Substitutions in a nanobody against a DUF192 domain-containing protein

The starting design was a 121-residue nanobody, modelled with its CDR3 loop lying along a loop and beside a helix of the target, a DUF192 domain-containing protein from Alphaproteobacteria. Every structure and outcome described here was computed, and none was measured. Residues are numbered sequentially along each chain, without an antibody numbering scheme.

Target sequence: MNAIFRKAGLALGLSLLAFSAVAQESEDLATIVSGDLRHEFTVEVVDTDETRSRGLMFVEELAPDAGMLFDFFEERPVAFWMQNTLIPLDMLFIKSDGEIARIHENAVPMDRTAIPSGEPVRFVLEIPGGRSAELGLEAGDTLEHPRVGTEAEAAVE

Starting design: EVQLVESGGGVVQPGGSLRLSCAASGFTLSKYDMSWVRQAPGKGPEWVSYIFSDDGSTRYADSVKGRFTISRDNSKNTLYLQMNSLRPEDTALYYCAKPSRVDLGDNPPLSSQGTLVTVSS

Folding the sequences together gives this model.
Amino acid sequence: MNAIFRKAGLALGLSLLAFSAVAQESEDLATIVSGDLRHEFTVEVVDTDETRSRGLMFVEELAPDAGMLFDFFEERPVAFWMQNTLIPLDMLFIKSDGEIARIHENAVPMDRTAIPSGEPVRFVLEIPGGRSAELGLEAGDTLEHPRVGTEAEAAVE
Amino acid sequence: EVQLVESGGGVVQPGGSLRLSCAASGFTLSKYDMSWVRQAPGKGPEWVSYIFSDDGSTRYADSVKGRFTISRDNSKNTLYLQMNSLRPEDTALYYCAKPSRVDLGDNPPLSSQGTLVTVSS
Repeated sequence: MNAIFRKAGLALGLSLLAFSAVAQESEDLATIVSGDLRHEFTVEVVDTDETRSRGLMFVEELAPDAGMLFDFFEERPVAFWMQNTLIPLDMLFIKSDGEIARIHENAVPMDRTAIPSGEPVRFVLEIPGGRSAELGLEAGDTLEHPRVGTEAEAAVE
Repeated sequence: EVQLVESGGGVVQPGGSLRLSCAASGFTLSKYDMSWVRQAPGKGPEWVSYIFSDDGSTRYADSVKGRFTISRDNSKNTLYLQMNSLRPEDTALYYCAKPSRVDLGDNPPLSSQGTLVTVSS
């Protein structure tokens, strides 16, 4: 599962050979809709205590269109920190309906200061630090993902 | 009660060895990534070593590579740090941790209180 993020750089050449016109509805695609613009990210979804706790720890590179989608199955207050995290990240705190409640930009590597959600959220999308500013992402923009709008039977964590 | 309790610290001469132990209770250690952290006098915490729960792979700070080995014994629910070829600059308070990127209020990051390792001639 975390092997994608622990390996150096995906080769650009793979995308040229494998891409098909068939739309992919898998959990590995998260789209942020900002006004008339759509921004696609390839994500790993983490939804267990252990995988959420690891997150992107020790990941040395994250492609500009890659990220990690944390799913907590219901809205709750959460806090993140950059423990064992080697690269800067943007954290998008997202409500159960897909609305971005808050963006924390350029979280500092290895910083153990808590970064709270501010309000209850169901998802957090982590992307490379600075990407939200580059793309003009804001609170109020919308996540599109198969998990948005679902009511999952949550495992007790 | 969820706990991490470490042992094995002490005073050792340069070039010596120590093995630190960290016993977990209240949770299954093998389900979580685990790490060792140290804090030298007057300095901030320094990450030392890490073991991944899923494949058992390990990572080390450059300052300890080749000298320290992290391991675990799942039957004893215990994490270890074997420290060889110790140097005076390894003097620090050592603690083990169940690190976390996230706190939900019911699963906070967990660390032990620490055991002092002193390397002096």

Binder residues S100, R101 and D103 made backbone hydrogen bonds to the target loop containing A79, W81 and Q83, and R101 also formed a salt bridge with target E126. Binder D33 and D54 paired with R54 on the target helix, while binder W47, Y50, F52 and R59 gathered around target F58. Each variant was compared with the parent sequence, meaning the best design at that point.

The first substitution was K31->N, at a binder lysine that only grazed E50 on the target helix. Predicted affinity was similar to that of the parent sequence, which was kept. The asparagine made equally little contact with E50, suggesting that neither side chain contributed much at this edge of the interface.

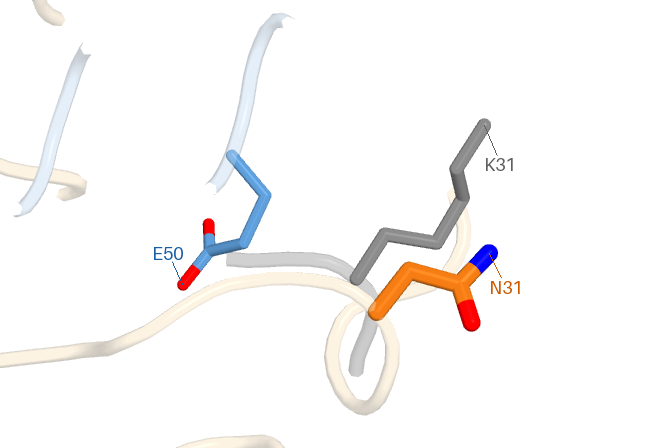
K31->N is shown beside target E50, with the old side chain in gray, the new one in orange and the target in blue. Throughout, dashed lines are the polar contacts of just the one model drawn; the text goes by what most predictions agree on, which may be fewer bonds.

The D103->L variant replaced a binder aspartate that rested against target W81 and shared a backbone hydrogen bond with target A79. It was predicted to be by far the stronger binder and became the parent sequence. Leucine kept the backbone bond and settled among target A79, F80, W81 and A114. This largely nonpolar patch probably suited a hydrocarbon side chain better than a carboxylate, which is costly to remove from water. The gain came despite the loss of a salt bridge between binder D55 and target R6.

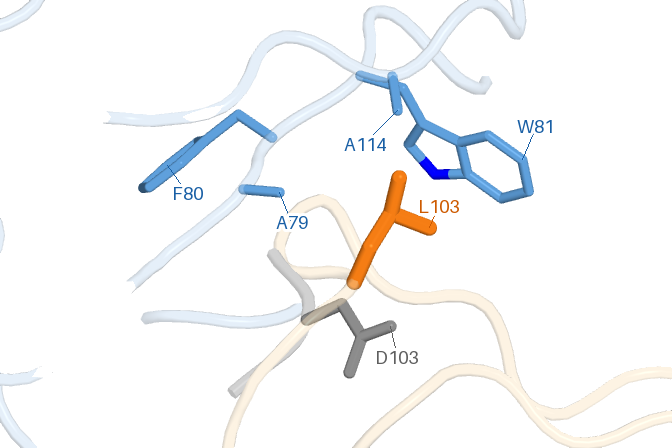
D103->L is shown with target A79, F80, W81 and A114.

F52->L and S100->A were made together. Binder F52 had lain against target R54 and F58, while S100 had hydrogen-bonded to target S53 and, through its backbone, to W81 and Q83. Should the pair be adopted, the target was expected to be held more weakly, so it was set aside. L52 lost F58 and scarcely reached R54, and A100 kept the backbone bonds but lost the hydrogen bond to S53. Either the missing ring or the missing hydroxyl could have been responsible.

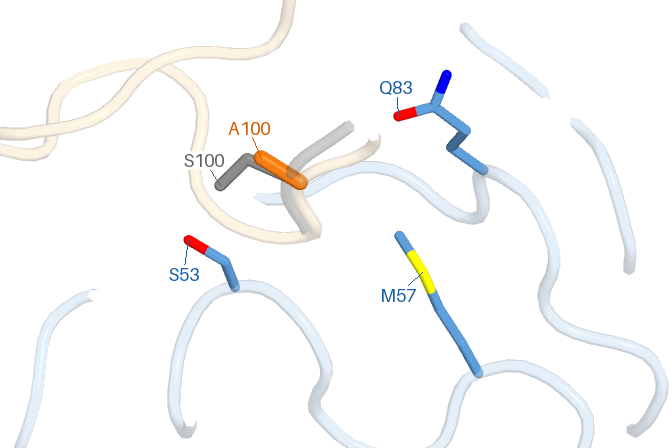
S100->A is shown with target S53, M57 and Q83.

S100->Y changed the same serine alone, placing a large ring where a small side chain had met target S53. In this binder, the substitution reduced predicted binding, and S100 stayed. Tyrosine preserved the backbone bonds and leaned on target W81, but no longer touched S53, and binder L103 lost its contact with target F80. Alanine and tyrosine were both consistent with a preference for a small polar residue here, although only tyrosine was examined in isolation.

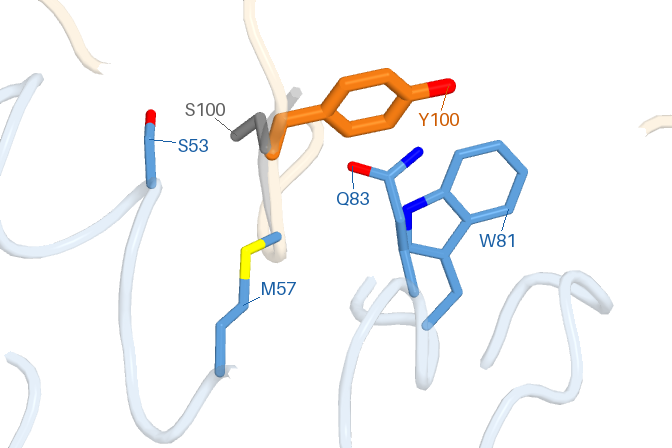
S100->Y is shown with target S53, M57, W81 and Q83.

L104->Y altered a binder leucine that sat against target V78 and A79. With this substitution made, binding was predicted to be better, and it was carried forward alongside L103. Tyrosine retained both contacts and added a backbone hydrogen bond with A79. Nearby, binder D106 gained a salt bridge with target R52 and a contact with target F72, while binder S100 lost its hydrogen bond to target S53. The benefit may therefore have come from a resettling of CDR3 as much as from the ring itself.

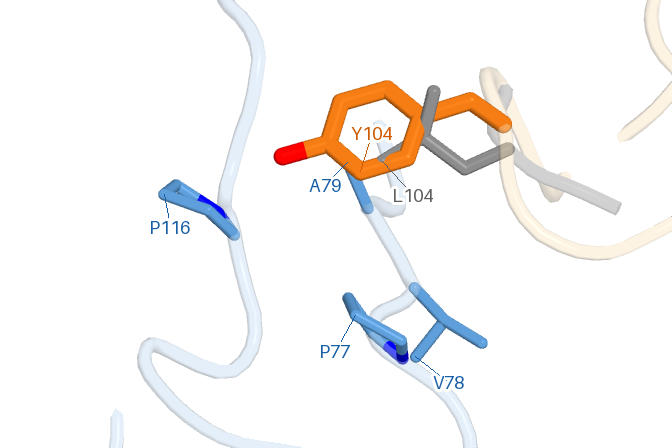
L104->Y is shown with target P77, V78, A79 and P116.

Y32->H and G105->P were examined as a pair. Binder Y32 had rested on target D49 and E50, and G105 had only brushed target R76, P77 and V78. Modelled binding was enhanced, and both substitutions entered the parent sequence. Histidine formed a hydrogen bond with E50, and proline lay against P77. Binder D33 also gained a backbone bond to target E50, although the one between binder Y104 and target A79 disappeared. Proline may have stiffened the loop and histidine may have suited the acidic surface, but neither could be credited separately.

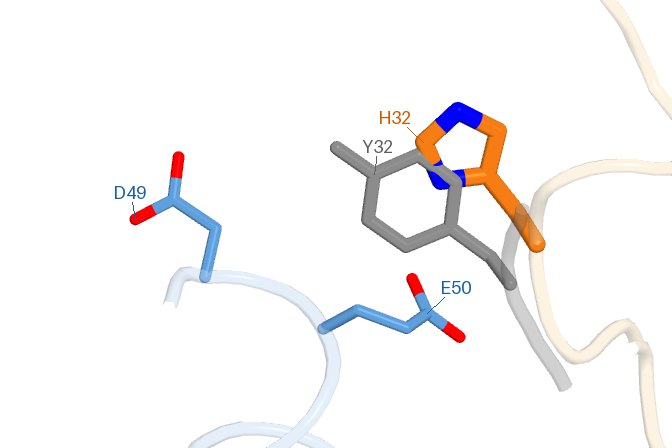
Y32->H is shown with target D49 and E50.

R59->Y exchanged a binder arginine that lay against target F58. The variant's predicted affinity was far lower than that of the parent sequence, and R59 was retained. Tyrosine also touched F58, so the contacts did not explain the drop. The positive charge may have mattered, since R59 had paired with target E60 in the starting design, but that salt bridge was not seen in the parent sequence.

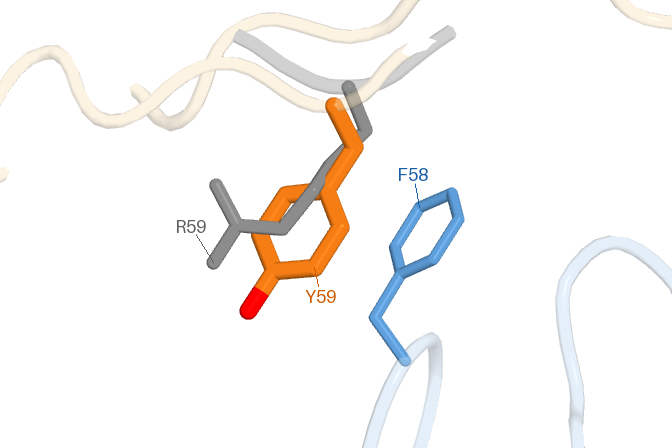
R59->Y is shown beside target F58.

The L103->W variant enlarged the binder leucine that contacted target A79, W81 and A114. It was computed to be the weaker binder and was not kept. Tryptophan reached the same residues and maintained the backbone bond with A79. The contacts thus offered no clear cause, although the bulky, rigid indole may have fitted the patch less comfortably.

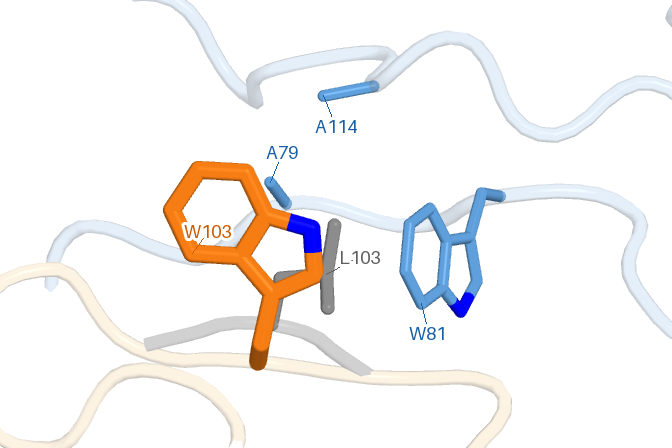
L103->W is shown with target A79, W81 and A114.

L103->Y put a smaller aromatic side chain, carrying a hydroxyl, in place of that leucine on the same patch. Were it adopted, the target was predicted to be held more weakly, so leucine remained. Tyrosine kept its backbone bond and contact with target A79 but lost W81 and A114. A flat ring with a polar tip probably matched this surface less well than a branched aliphatic chain.

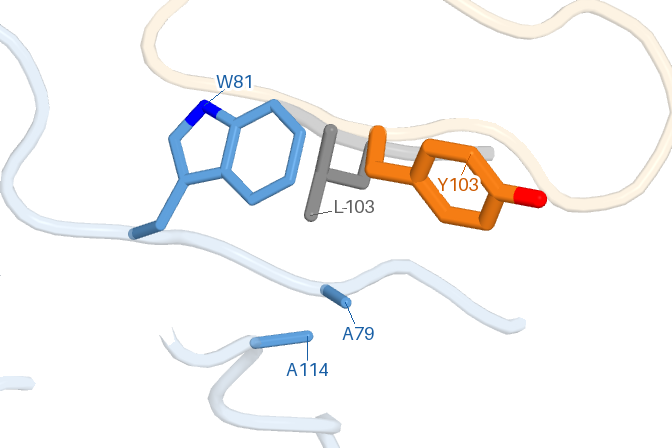
L103->Y is shown with target A79, W81 and A114.

R59->F and R101->L together removed two binder arginines. R59 had touched target F58. R101 had made backbone bonds with target S53 and W81, further hydrogen bonds to T85 and the W81 backbone, and the salt bridge with E126. In this binder, the pair reduced computed binding and was dropped. F59 still met F58. L101 kept the backbone-to-backbone bonds and contacted target R54, G55, M57 and W81, but could not reproduce the polar interactions of the arginine side chain. That loss was a plausible cause, though it could not be separated from the change at position 59.

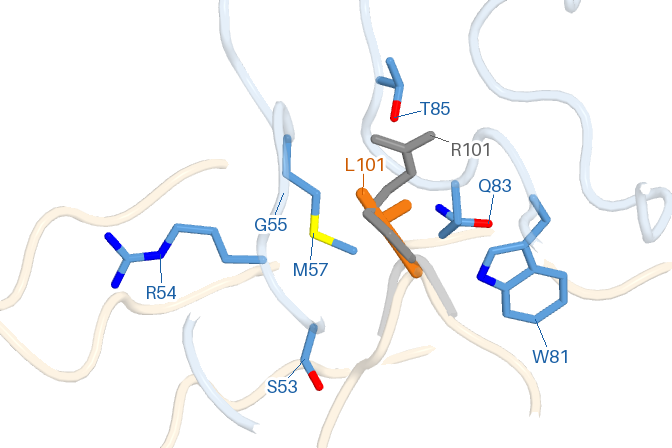
R101->L is shown with target S53, R54, G55, M57, W81, Q83 and T85.

H32->K replaced the binder histidine that hydrogen-bonded to target E50. With lysine there, binding was expected to be comparable, and the parent sequence stood. Lysine made only marginal contact with E50. Its positive charge may have compensated for the lost hydrogen bond, or that bond may have been worth little.

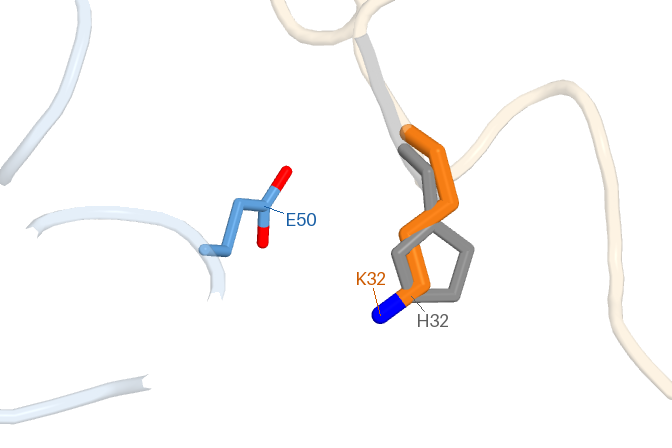
H32->K is shown beside target E50.

H32->N and D33->K were examined together. Binder H32 had bonded to target E50, while D33 had formed a salt bridge with target R54 and a backbone bond to E50, whose negative charge lay close to its own. Predicted binding was greatly diminished, and neither substitution was kept. The variant could not be placed reliably on the target, so there were no new contacts to interpret. Reversing the charge facing R54 could have turned attraction into repulsion, but the asparagine might also have contributed.

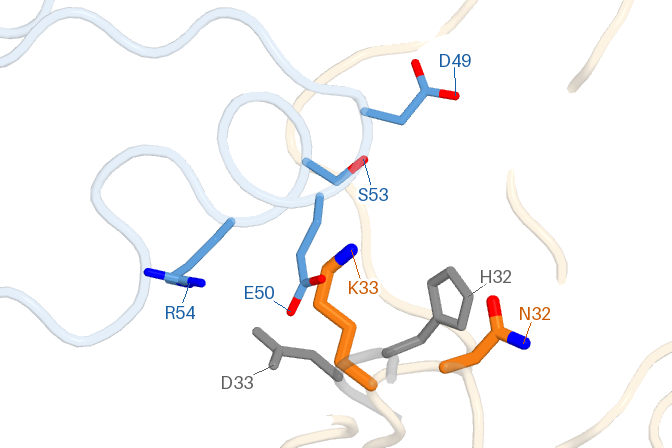
H32->N and D33->K are shown with target D49, E50, S53 and R54.

L103->I swapped the binder leucine on target A79, W81 and A114 for its isomer. Predicted affinity was similar to that of the parent sequence, which was left unchanged. Isoleucine reproduced those contacts and the backbone bond with A79. The patch appeared to tolerate a shifted branch point when size and aliphatic character were preserved.

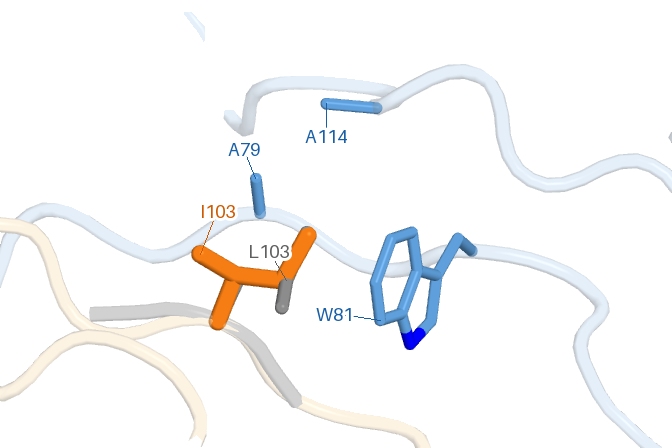
L103->I is shown with target A79, W81 and A114.

The R101->T variant shortened the binder arginine that reached target T85 and E126, this time with R59 intact. It was predicted to be the weaker binder, and R101 stayed. Threonine held the backbone bonds with target S53 and W81, hydrogen-bonded to the backbones of S53 and R54, and touched F70 and F80, but lost T85 and E126. As with leucine, the new local contacts apparently did not make up for the reach and charge of arginine.

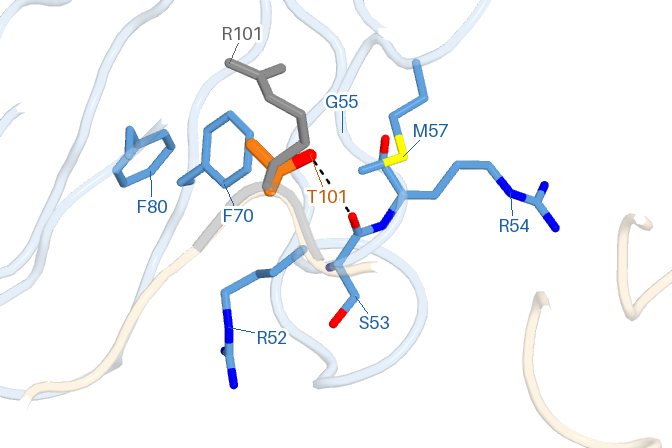
R101->T is shown with target R52, S53, R54, G55, M57, F70 and F80.

L103->F placed a wholly nonpolar ring where the binder leucine had met target A79, W81 and A114. Should it be adopted, a weaker hold on the target was expected, so it was rejected. Phenylalanine kept the backbone bond and contact with A79 but, like tyrosine, lost W81 and A114. This suggested that ring shape or bulk, more than the tyrosine hydroxyl, was the difficulty.

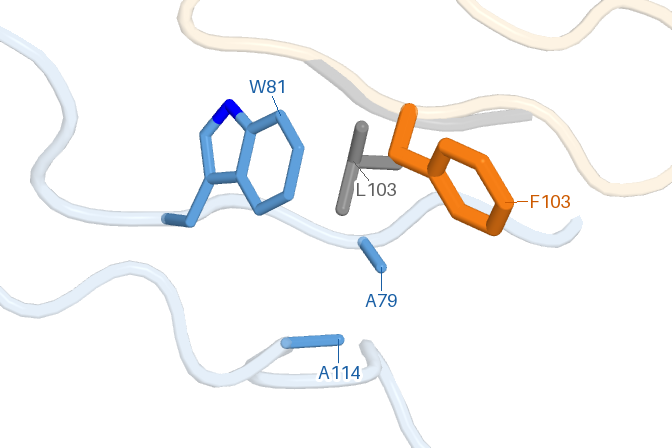
L103->F is shown with target A79, W81 and A114.

The best design overall carried Y32->H, D103->L, L104->Y and G105->P. It was predicted to bind far better than the starting design, and its interface was modelled with confidence.

Final design: EVQLVESGGGVVQPGGSLRLSCAASGFTLSKHDMSWVRQAPGKGPEWVSYIFSDDGSTRYADSVKGRFTISRDNSKNTLYLQMNSLRPEDTALYYCAKPSRVLYPDNPPLSSQGTLVTVSS

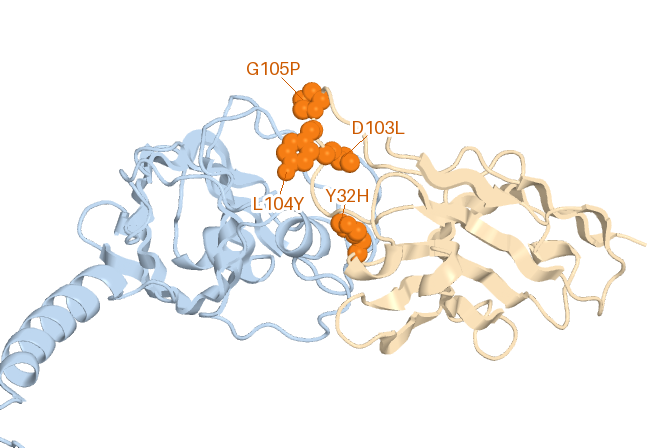
The whole final complex is shown with the target in pale blue, the binder in pale orange and the side chains that differ from the start as orange spheres.

The predictions favored a binder whose CDR3 backbone bonded to target A79, W81 and Q83, with a medium-sized aliphatic side chain, leucine or isoleucine, at position 103. They favored arginine at binder position 101, reaching target T85 and E126, and serine over tyrosine at 100. Binder V102, never varied, sat among target F70, F72, V78 and F80. Tyrosine was preferred to leucine at binder position 104, and proline at 105 was favored together with histidine at 32.

Outside CDR3, the predictions favored keeping binder R59 against target F58 and, on the less direct evidence of paired substitutions, an aromatic residue at 52 and an acidic one at 33 facing target R54. Binder position 31 tolerated asparagine, and 32 tolerated lysine. The changes they argued against were aspartate or an aromatic ring at 103, a shorter uncharged residue at 101, and especially tyrosine at 59 or lysine at 33 combined with asparagine at 32.